Editing a minibinder against D-beta-D-heptose 1-phosphate adenylyltransferase

The starting design is a helical minibinder of 63 residues, set against the bacterial enzyme D-beta-D-heptose 1-phosphate adenylyltransferase.

Target sequence: MGKLCRSDAELQCELEPLRRAGKQIVTTNGCFDIVSYAHLVMLREAKSQGEILVVGVNSDLSVNKLKGPTRPIRPELERASIIAAFDIVDFVILFDEKDCTDFVTRVRPNVHVNDASYGEDCIESQAVKECGGRLYLVPKFEWESNTQLLERIKTLL

Starting design: SEAVDLVREVFKDPKKRVQFLNILLIEDGSEDLVDWVYDEVKAGDPELYEELVAAFKEWKDAQ

The binder's Leu6, Phe20, Ile23, Leu33 and Trp36 lie along the target's C-terminal helix. Its Glu31 and Asp35 pair with target Lys67 and Arg71, while its Leu25, Tyr38, Val53, Phe56 and Lys60 meet the target loop from Thr70 to Ile73. All structures and binding outcomes here are computed, with none measured at the bench.

Each trial edits the incumbent, the best binder so far, and edits carry forward only when the variant ranks higher.

Q: Binder Ser30 grazes target Ile34, Ser36 and Leu149. Binder Glu31, besides its salt bridges, hydrogen-bonds to target His39 and the backbone of Phe32 and Asp33. Do S30G and E31L make a better or a worse binder?

A: A worse one, by prediction, with no reliable placement on the target. Leucine cannot supply glutamate's polar bonds, a likely cause, though glycine may also loosen the binder's loop.

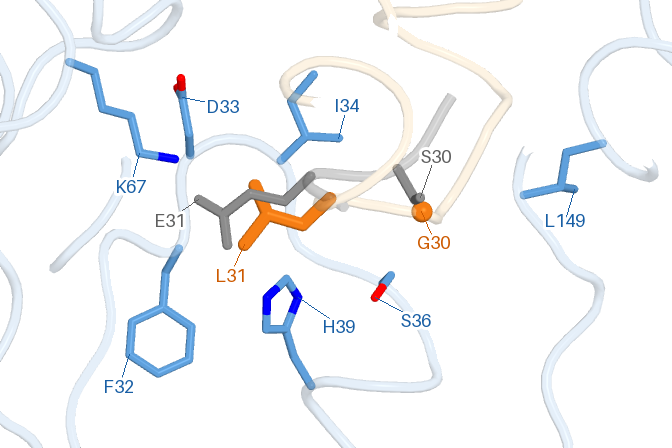
E31L and S30G, with old side chains in gray, new in orange, and target residues including Phe32, Asp33, His39 and Lys67 in blue. Throughout, dashed lines are the polar contacts of just the one model drawn; the text follows the consensus of the predictions, so the two can differ.

Q: Binder Ile26 only brushes target Arg74. Verdict on I26Y?

A: Neutral, as modelled. The tyrosine rests against Arg74, but binder Val34 loses touch with target Ile34, perhaps cancelling any benefit.

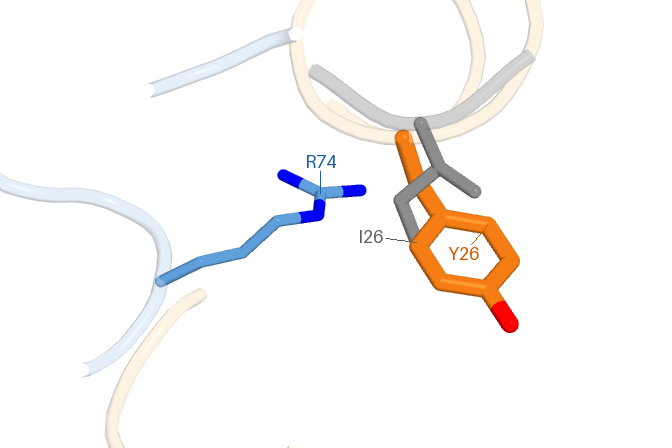
I26Y beside target Arg74.

Q: Binder Asp35 forms salt bridges with target Lys67 and Arg71. Does the D35S variant hold on as well as before?

A: No, it is predicted to hold on less well, and its pose is uncertain. A short, neutral serine presumably cannot replace a carboxylate between two positive side chains.

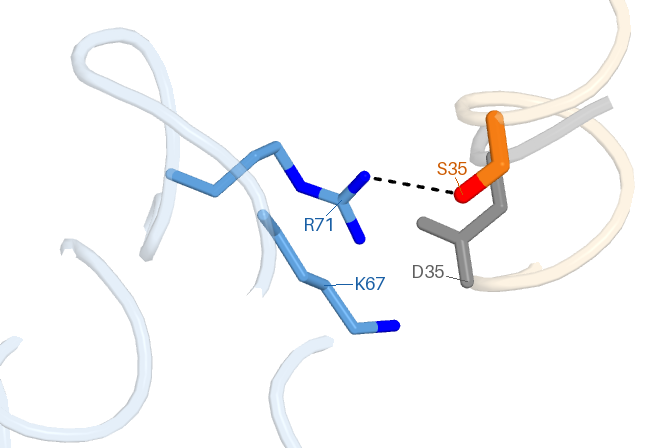
D35S with target Lys67 and Arg71.

Q: Binder Lys60 hydrogen-bonds to the backbone of target Pro72. What is the expected outcome of K60H?

A: Probably unchanged binding. Histidine gives up the bond and only skims target Ile73, suggesting that the bond contributes little.

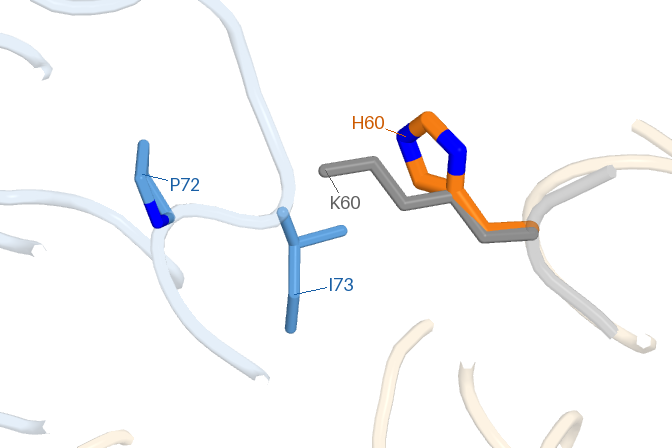
K60H near target Pro72 and Ile73.

Q: Binder Leu6, in the first helix, rests on target Leu150 and Lys154. Does L6A make the binder better or worse?

A: Neither; predicted binding stays comparable. Alanine reaches both residues, and binder Phe20 now also meets Leu150, which may offset contacts lost with target Leu157 and Ile34.

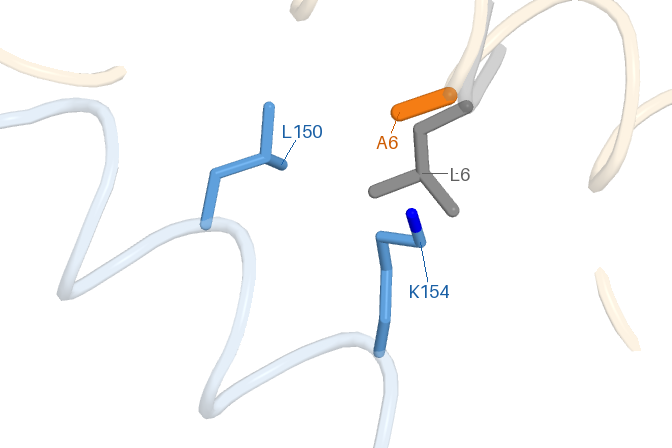
L6A facing target Leu150 and Lys154.

Q: Binder Asp28 makes a salt bridge with target Arg152, and binder Lys60 bonds to target Pro72. Verdict on D28T with K60V?

A: Computed to be neutral. Thr28 hydrogen-bonds to Arg152, and Val60 just reaches target Arg74. The binder shifts, its first helix gaining contacts as its second loses some, in what looks like an even trade.

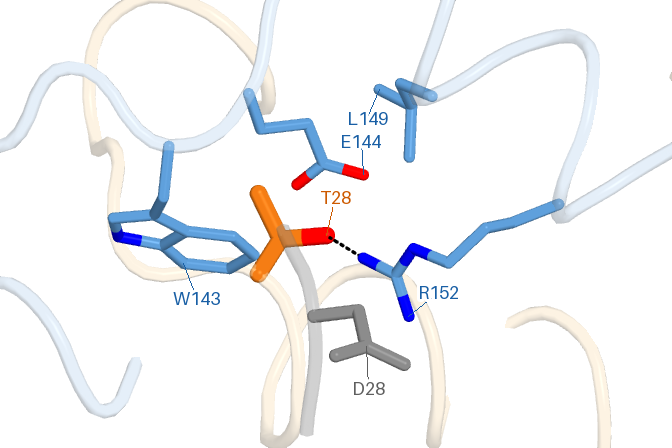
D28T near target Trp143, Glu144, Leu149 and Arg152, with the old binder laid onto the new pose.

Q: Binder Gln19 lightly touches target Leu157, while binder Glu31 ties into the target's backbone, His39, Lys67 and Arg71. With Q19M and E31N, does the binder hold on as well?

A: No, its predicted hold is weaker, and no dependable pose emerges. Losing the charge at position 31 is a plausible cause, though Q19M may contribute.

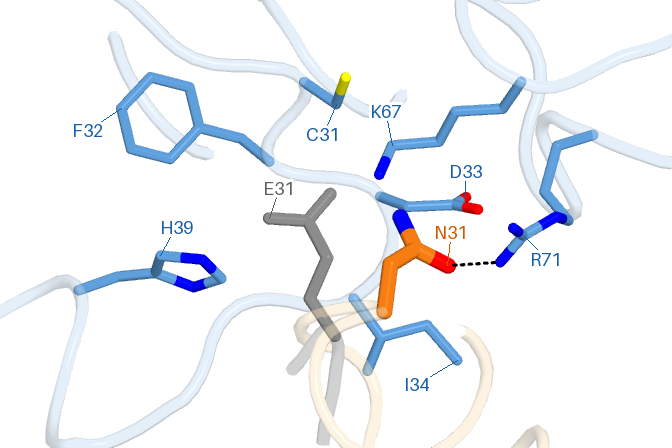
E31N among target Phe32, Asp33, His39, Lys67 and Arg71.

Q: Binder Leu24 sits at the edge of target Ile153, and binder Asp35 pairs with target Lys67 and Arg71. What is expected of L24S with D35Y?

A: Probably diminished binding, with no trustworthy pose to inspect. Removing the acid fits the earlier D35S result, but the polar serine at position 24 could also cost something.

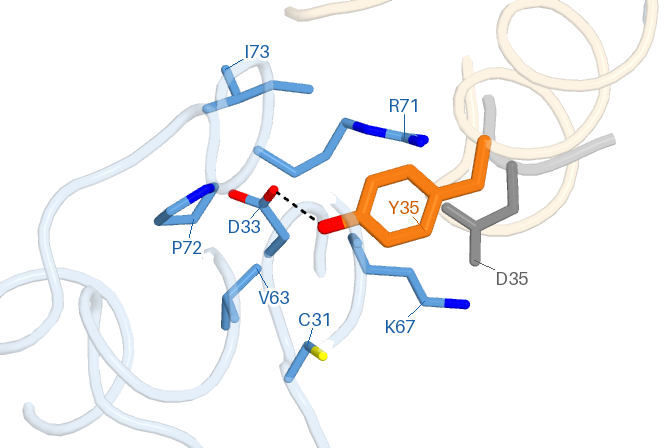
D35Y surrounded by target residues including Asp33, Lys67 and Arg71.

Q: Binder Glu2, in the first helix, makes only glancing contact with target Thr147 and Leu150. Does E2M give a better or a worse binder?

A: A better one, by prediction, and it becomes the incumbent. Methionine lies against target Thr147, Leu150 and Glu151, where its flexible, nonpolar chain may cover the helix better. Binder Asp32 also gains a hydrogen bond to target Asn146, and binder Val37 meets Leu150, although binder Ile23 leaves target Leu157.

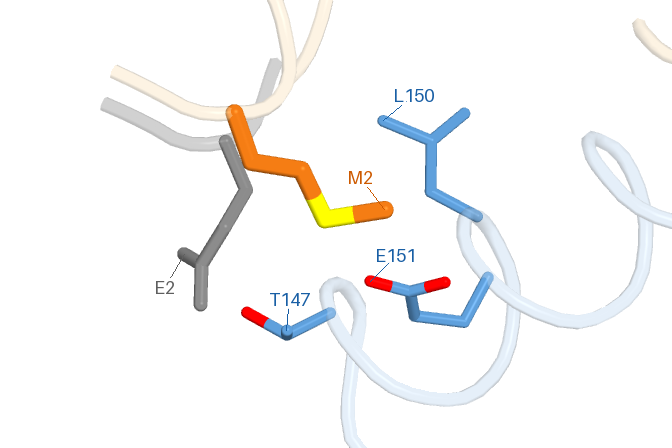
E2M alongside target Thr147, Leu150 and Glu151.

Q: In the binder's second helix, Ile23 touches target Ile153 and Leu156, and Asp28 pairs with target Arg152. Verdict on I23L with D28V?

A: Beneficial, as modelled, and both carry forward. Leu23 extends its reach to target Leu157, while Val28 gives up the salt bridge and joins binder Leu24 against Ile153. Nonpolar coverage seems to suit this end of the target helix, though neither edit can be credited alone.

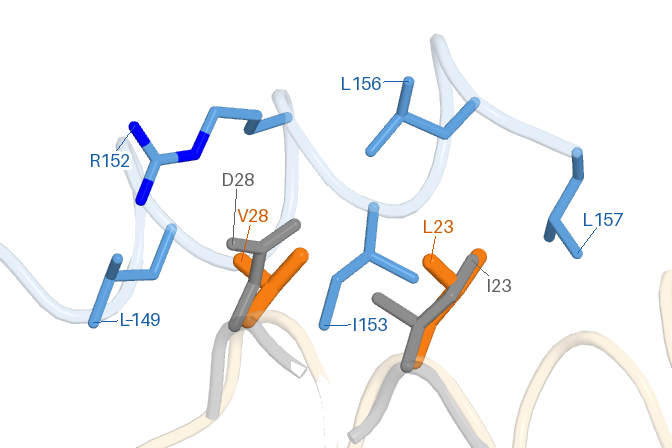
I23L and D28V with target Leu149, Arg152, Ile153, Leu156 and Leu157.

Q: Binder Met2 covers target Thr147, Leu150 and Glu151, and binder Asp35 still bridges target Lys67 and Arg71. Does a variant with M2R and D35W hold on as well?

A: No, it is predicted to hold on far less well and cannot be placed with confidence. Tryptophan puts uncharged bulk where the acid was, and arginine may suit the Leu150 surface poorly; their effects cannot be separated.

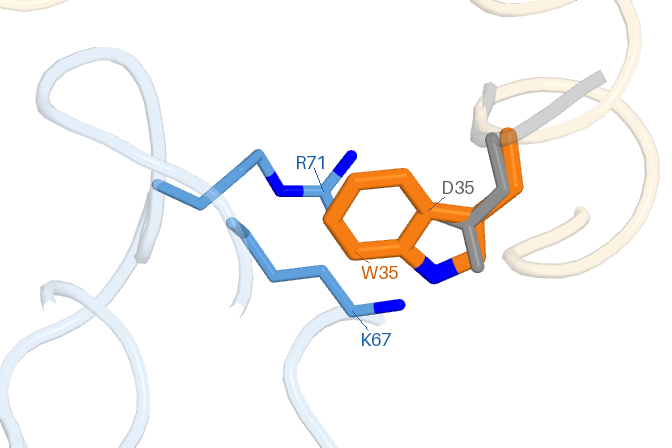
D35W next to target Lys67 and Arg71.

Q: Binder Leu6 contacts target Leu150 and Lys154, and binder Glu31 bonds to target His39 and the Phe32 and Asp33 backbone. What is the expected outcome of L6H with E31D?

A: Probably unchanged binding. His6 keeps both neighbors. Asp31 bonds to the backbone of target Asp33 and Ile34 and pairs with target Arg71, so a shorter acid appears to serve despite the like charge of Asp33.

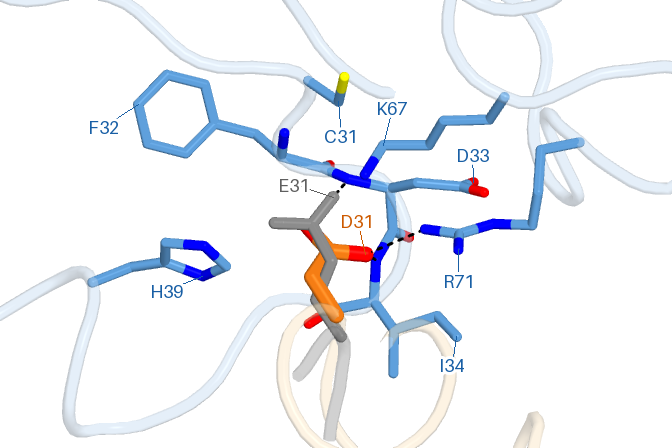
E31D amid target Asp33, Ile34, His39 and Arg71.

Q: Binder Met2 lies on target Thr147, Leu150 and Glu151. Does restoring glutamate with M2E make the binder better or worse?

A: Neither; it is computed to be comparable, and Met2 stays. Glutamate now hydrogen-bonds to Thr147 and rests on Leu150. Methionine's earlier advantage therefore seems to depend on the rest of the binder.

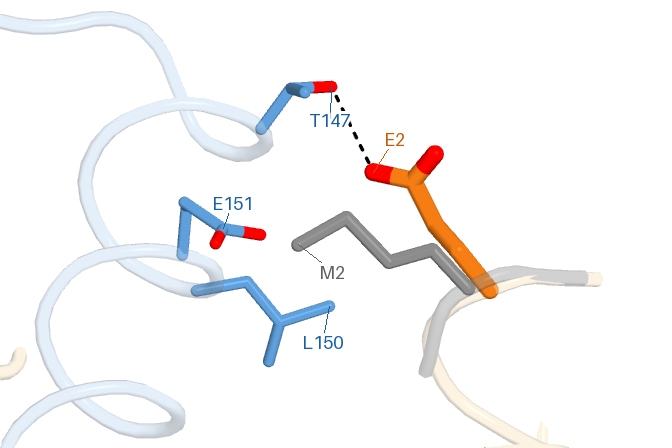
M2E beside target Thr147, Leu150 and Glu151.

Q: In the binder's third helix, Leu33 nestles against target Asn146 and Leu149, and Asp35 pairs with target Lys67 and Arg71. Verdict on L33Q with D35S?

A: Predicted to be detrimental. Gln33 keeps Leu149 and bonds to the backbone of target Glu144, but leaves Asn146. Ser35 manages only a hydrogen bond to Arg71. D35S has already hurt alone, so the lost salt bridges may be explanation enough.

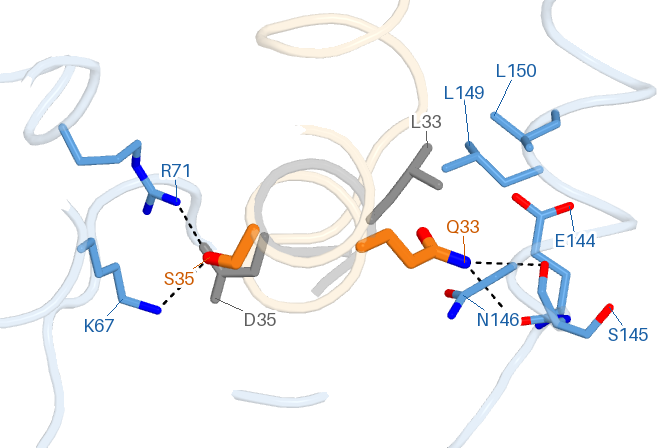
L33Q and D35S with target Lys67, Arg71, Glu144, Asn146 and Leu149.

Q: Binder Phe56, in the fourth helix, leans on target Thr70 and Ile73. Does the F56T variant hold on as well as before?

A: Yes, and far better by prediction, making it the incumbent. Threonine keeps Thr70, while binder Trp59 takes over Ile73. A smaller residue may let the helix settle against the loop, but that Trp59 contact also appears in the neutral M2E and L6H with E31D variants, so contacts alone do not explain so large a gain.

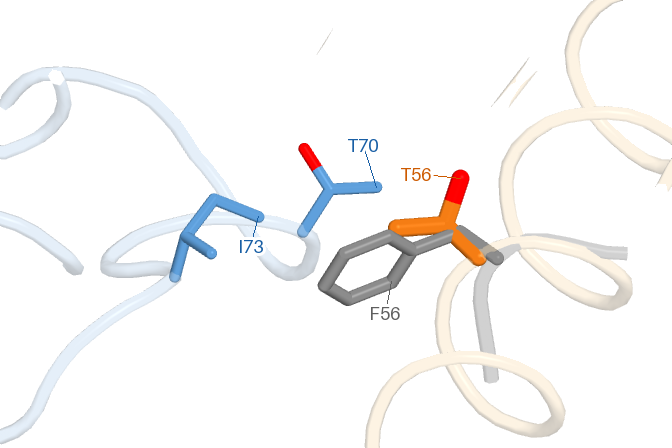
F56T against target Thr70 and Ile73.

Q: Binder Leu33 now fits against target Asn146, Leu149 and Leu150. What is the expected outcome of L33Y?

A: Probably diminished binding. Tyrosine reaches target Glu144 and bonds to its backbone, but loses Leu150. Glutamine makes that bond in a lower-ranked variant too, suggesting that leucine's nonpolar fit is worth more.

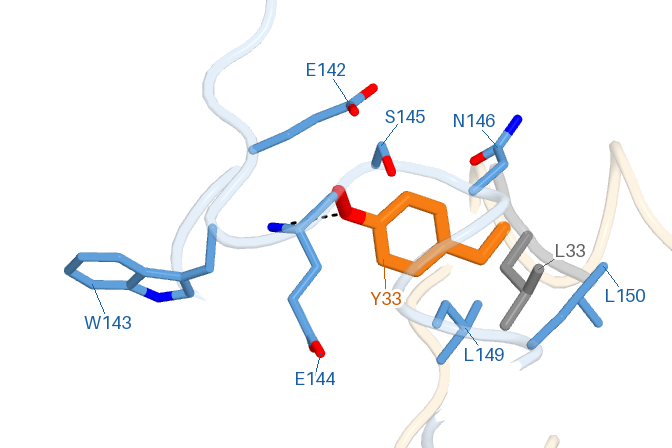
L33Y near target Glu144, Asn146, Leu149 and Leu150.

Q: Binder Glu31 engages target His39, Arg71 and the Phe32 and Asp33 backbone. Does E31D alone make a better or a worse binder?

A: Neither; modelled binding is comparable, and Glu31 remains. Aspartate keeps those partners and adds bonding to the backbone of target Ile34, a gain perhaps offset by repulsion from target Asp33.

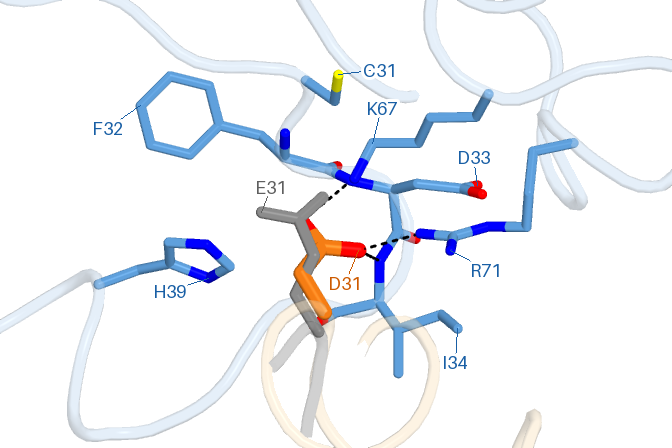
E31D with target Phe32, Asp33, Ile34, His39 and Arg71.

Q: Binder Ser30, in a loop, skims target Ile34, Asn146 and Leu149, and binder Lys57 grazes target Pro69. Verdict on S30T with K57L?

A: Beneficial, by prediction, and both are kept. Thr30 adds a faint touch on target Ser36, and Leu57 one on target Thr70. Such light contacts neither explain the gain nor show which edit supplies it.

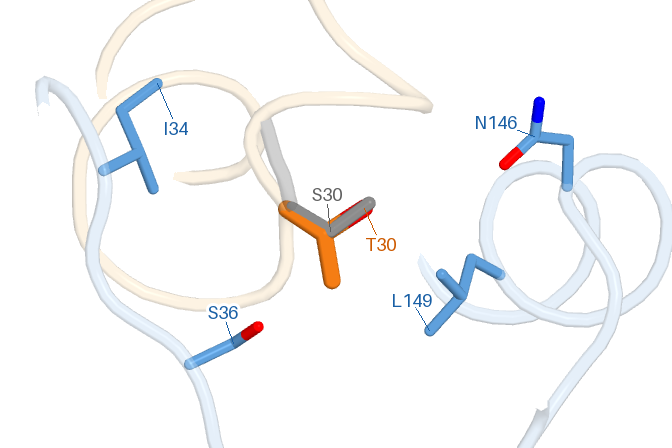
S30T among target Ile34, Ser36, Asn146 and Leu149.

This last variant is the best overall and is predicted to bind far better than the start, with a confidently modelled interface. It carries E2M, I23L, D28V, S30T, F56T and K57L.

Final design: SMAVDLVREVFKDPKKRVQFLNLLLIEVGTEDLVDWVYDEVKAGDPELYEELVAATLEWKDAQ

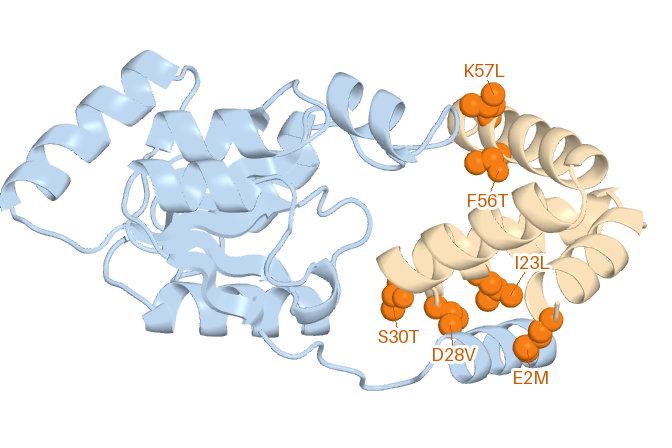
The final complex, with the target in pale blue, the binder in pale orange and side chains that differ from the start as orange spheres.

The predictions favor a binder with acids at positions 31 and 35, facing target Lys67 and Arg71. Glutamate or aspartate serves at 31, where the side chain also bonds to the target's backbone, and aspartate is favored at 35.

Along the target's C-terminal helix, they favor nonpolar binder side chains: Phe20, Leu33, Trp36, and Leu23 together with Val28. Met2 helps in one setting and matches glutamate in another. Facing the target's Thr70 to Ile73 loop, threonine is strongly preferred to phenylalanine at binder position 56, and the binder's Thr30 and Leu57 are favored as a pair. Binder positions 6, 26 and 60 tolerate the replacements tried.

The predictions argue against swapping binder Leu33 for a longer, polar-tipped side chain and, above all, against removing the negative charge at 31 or 35, since every variant that does so ranks below its incumbent.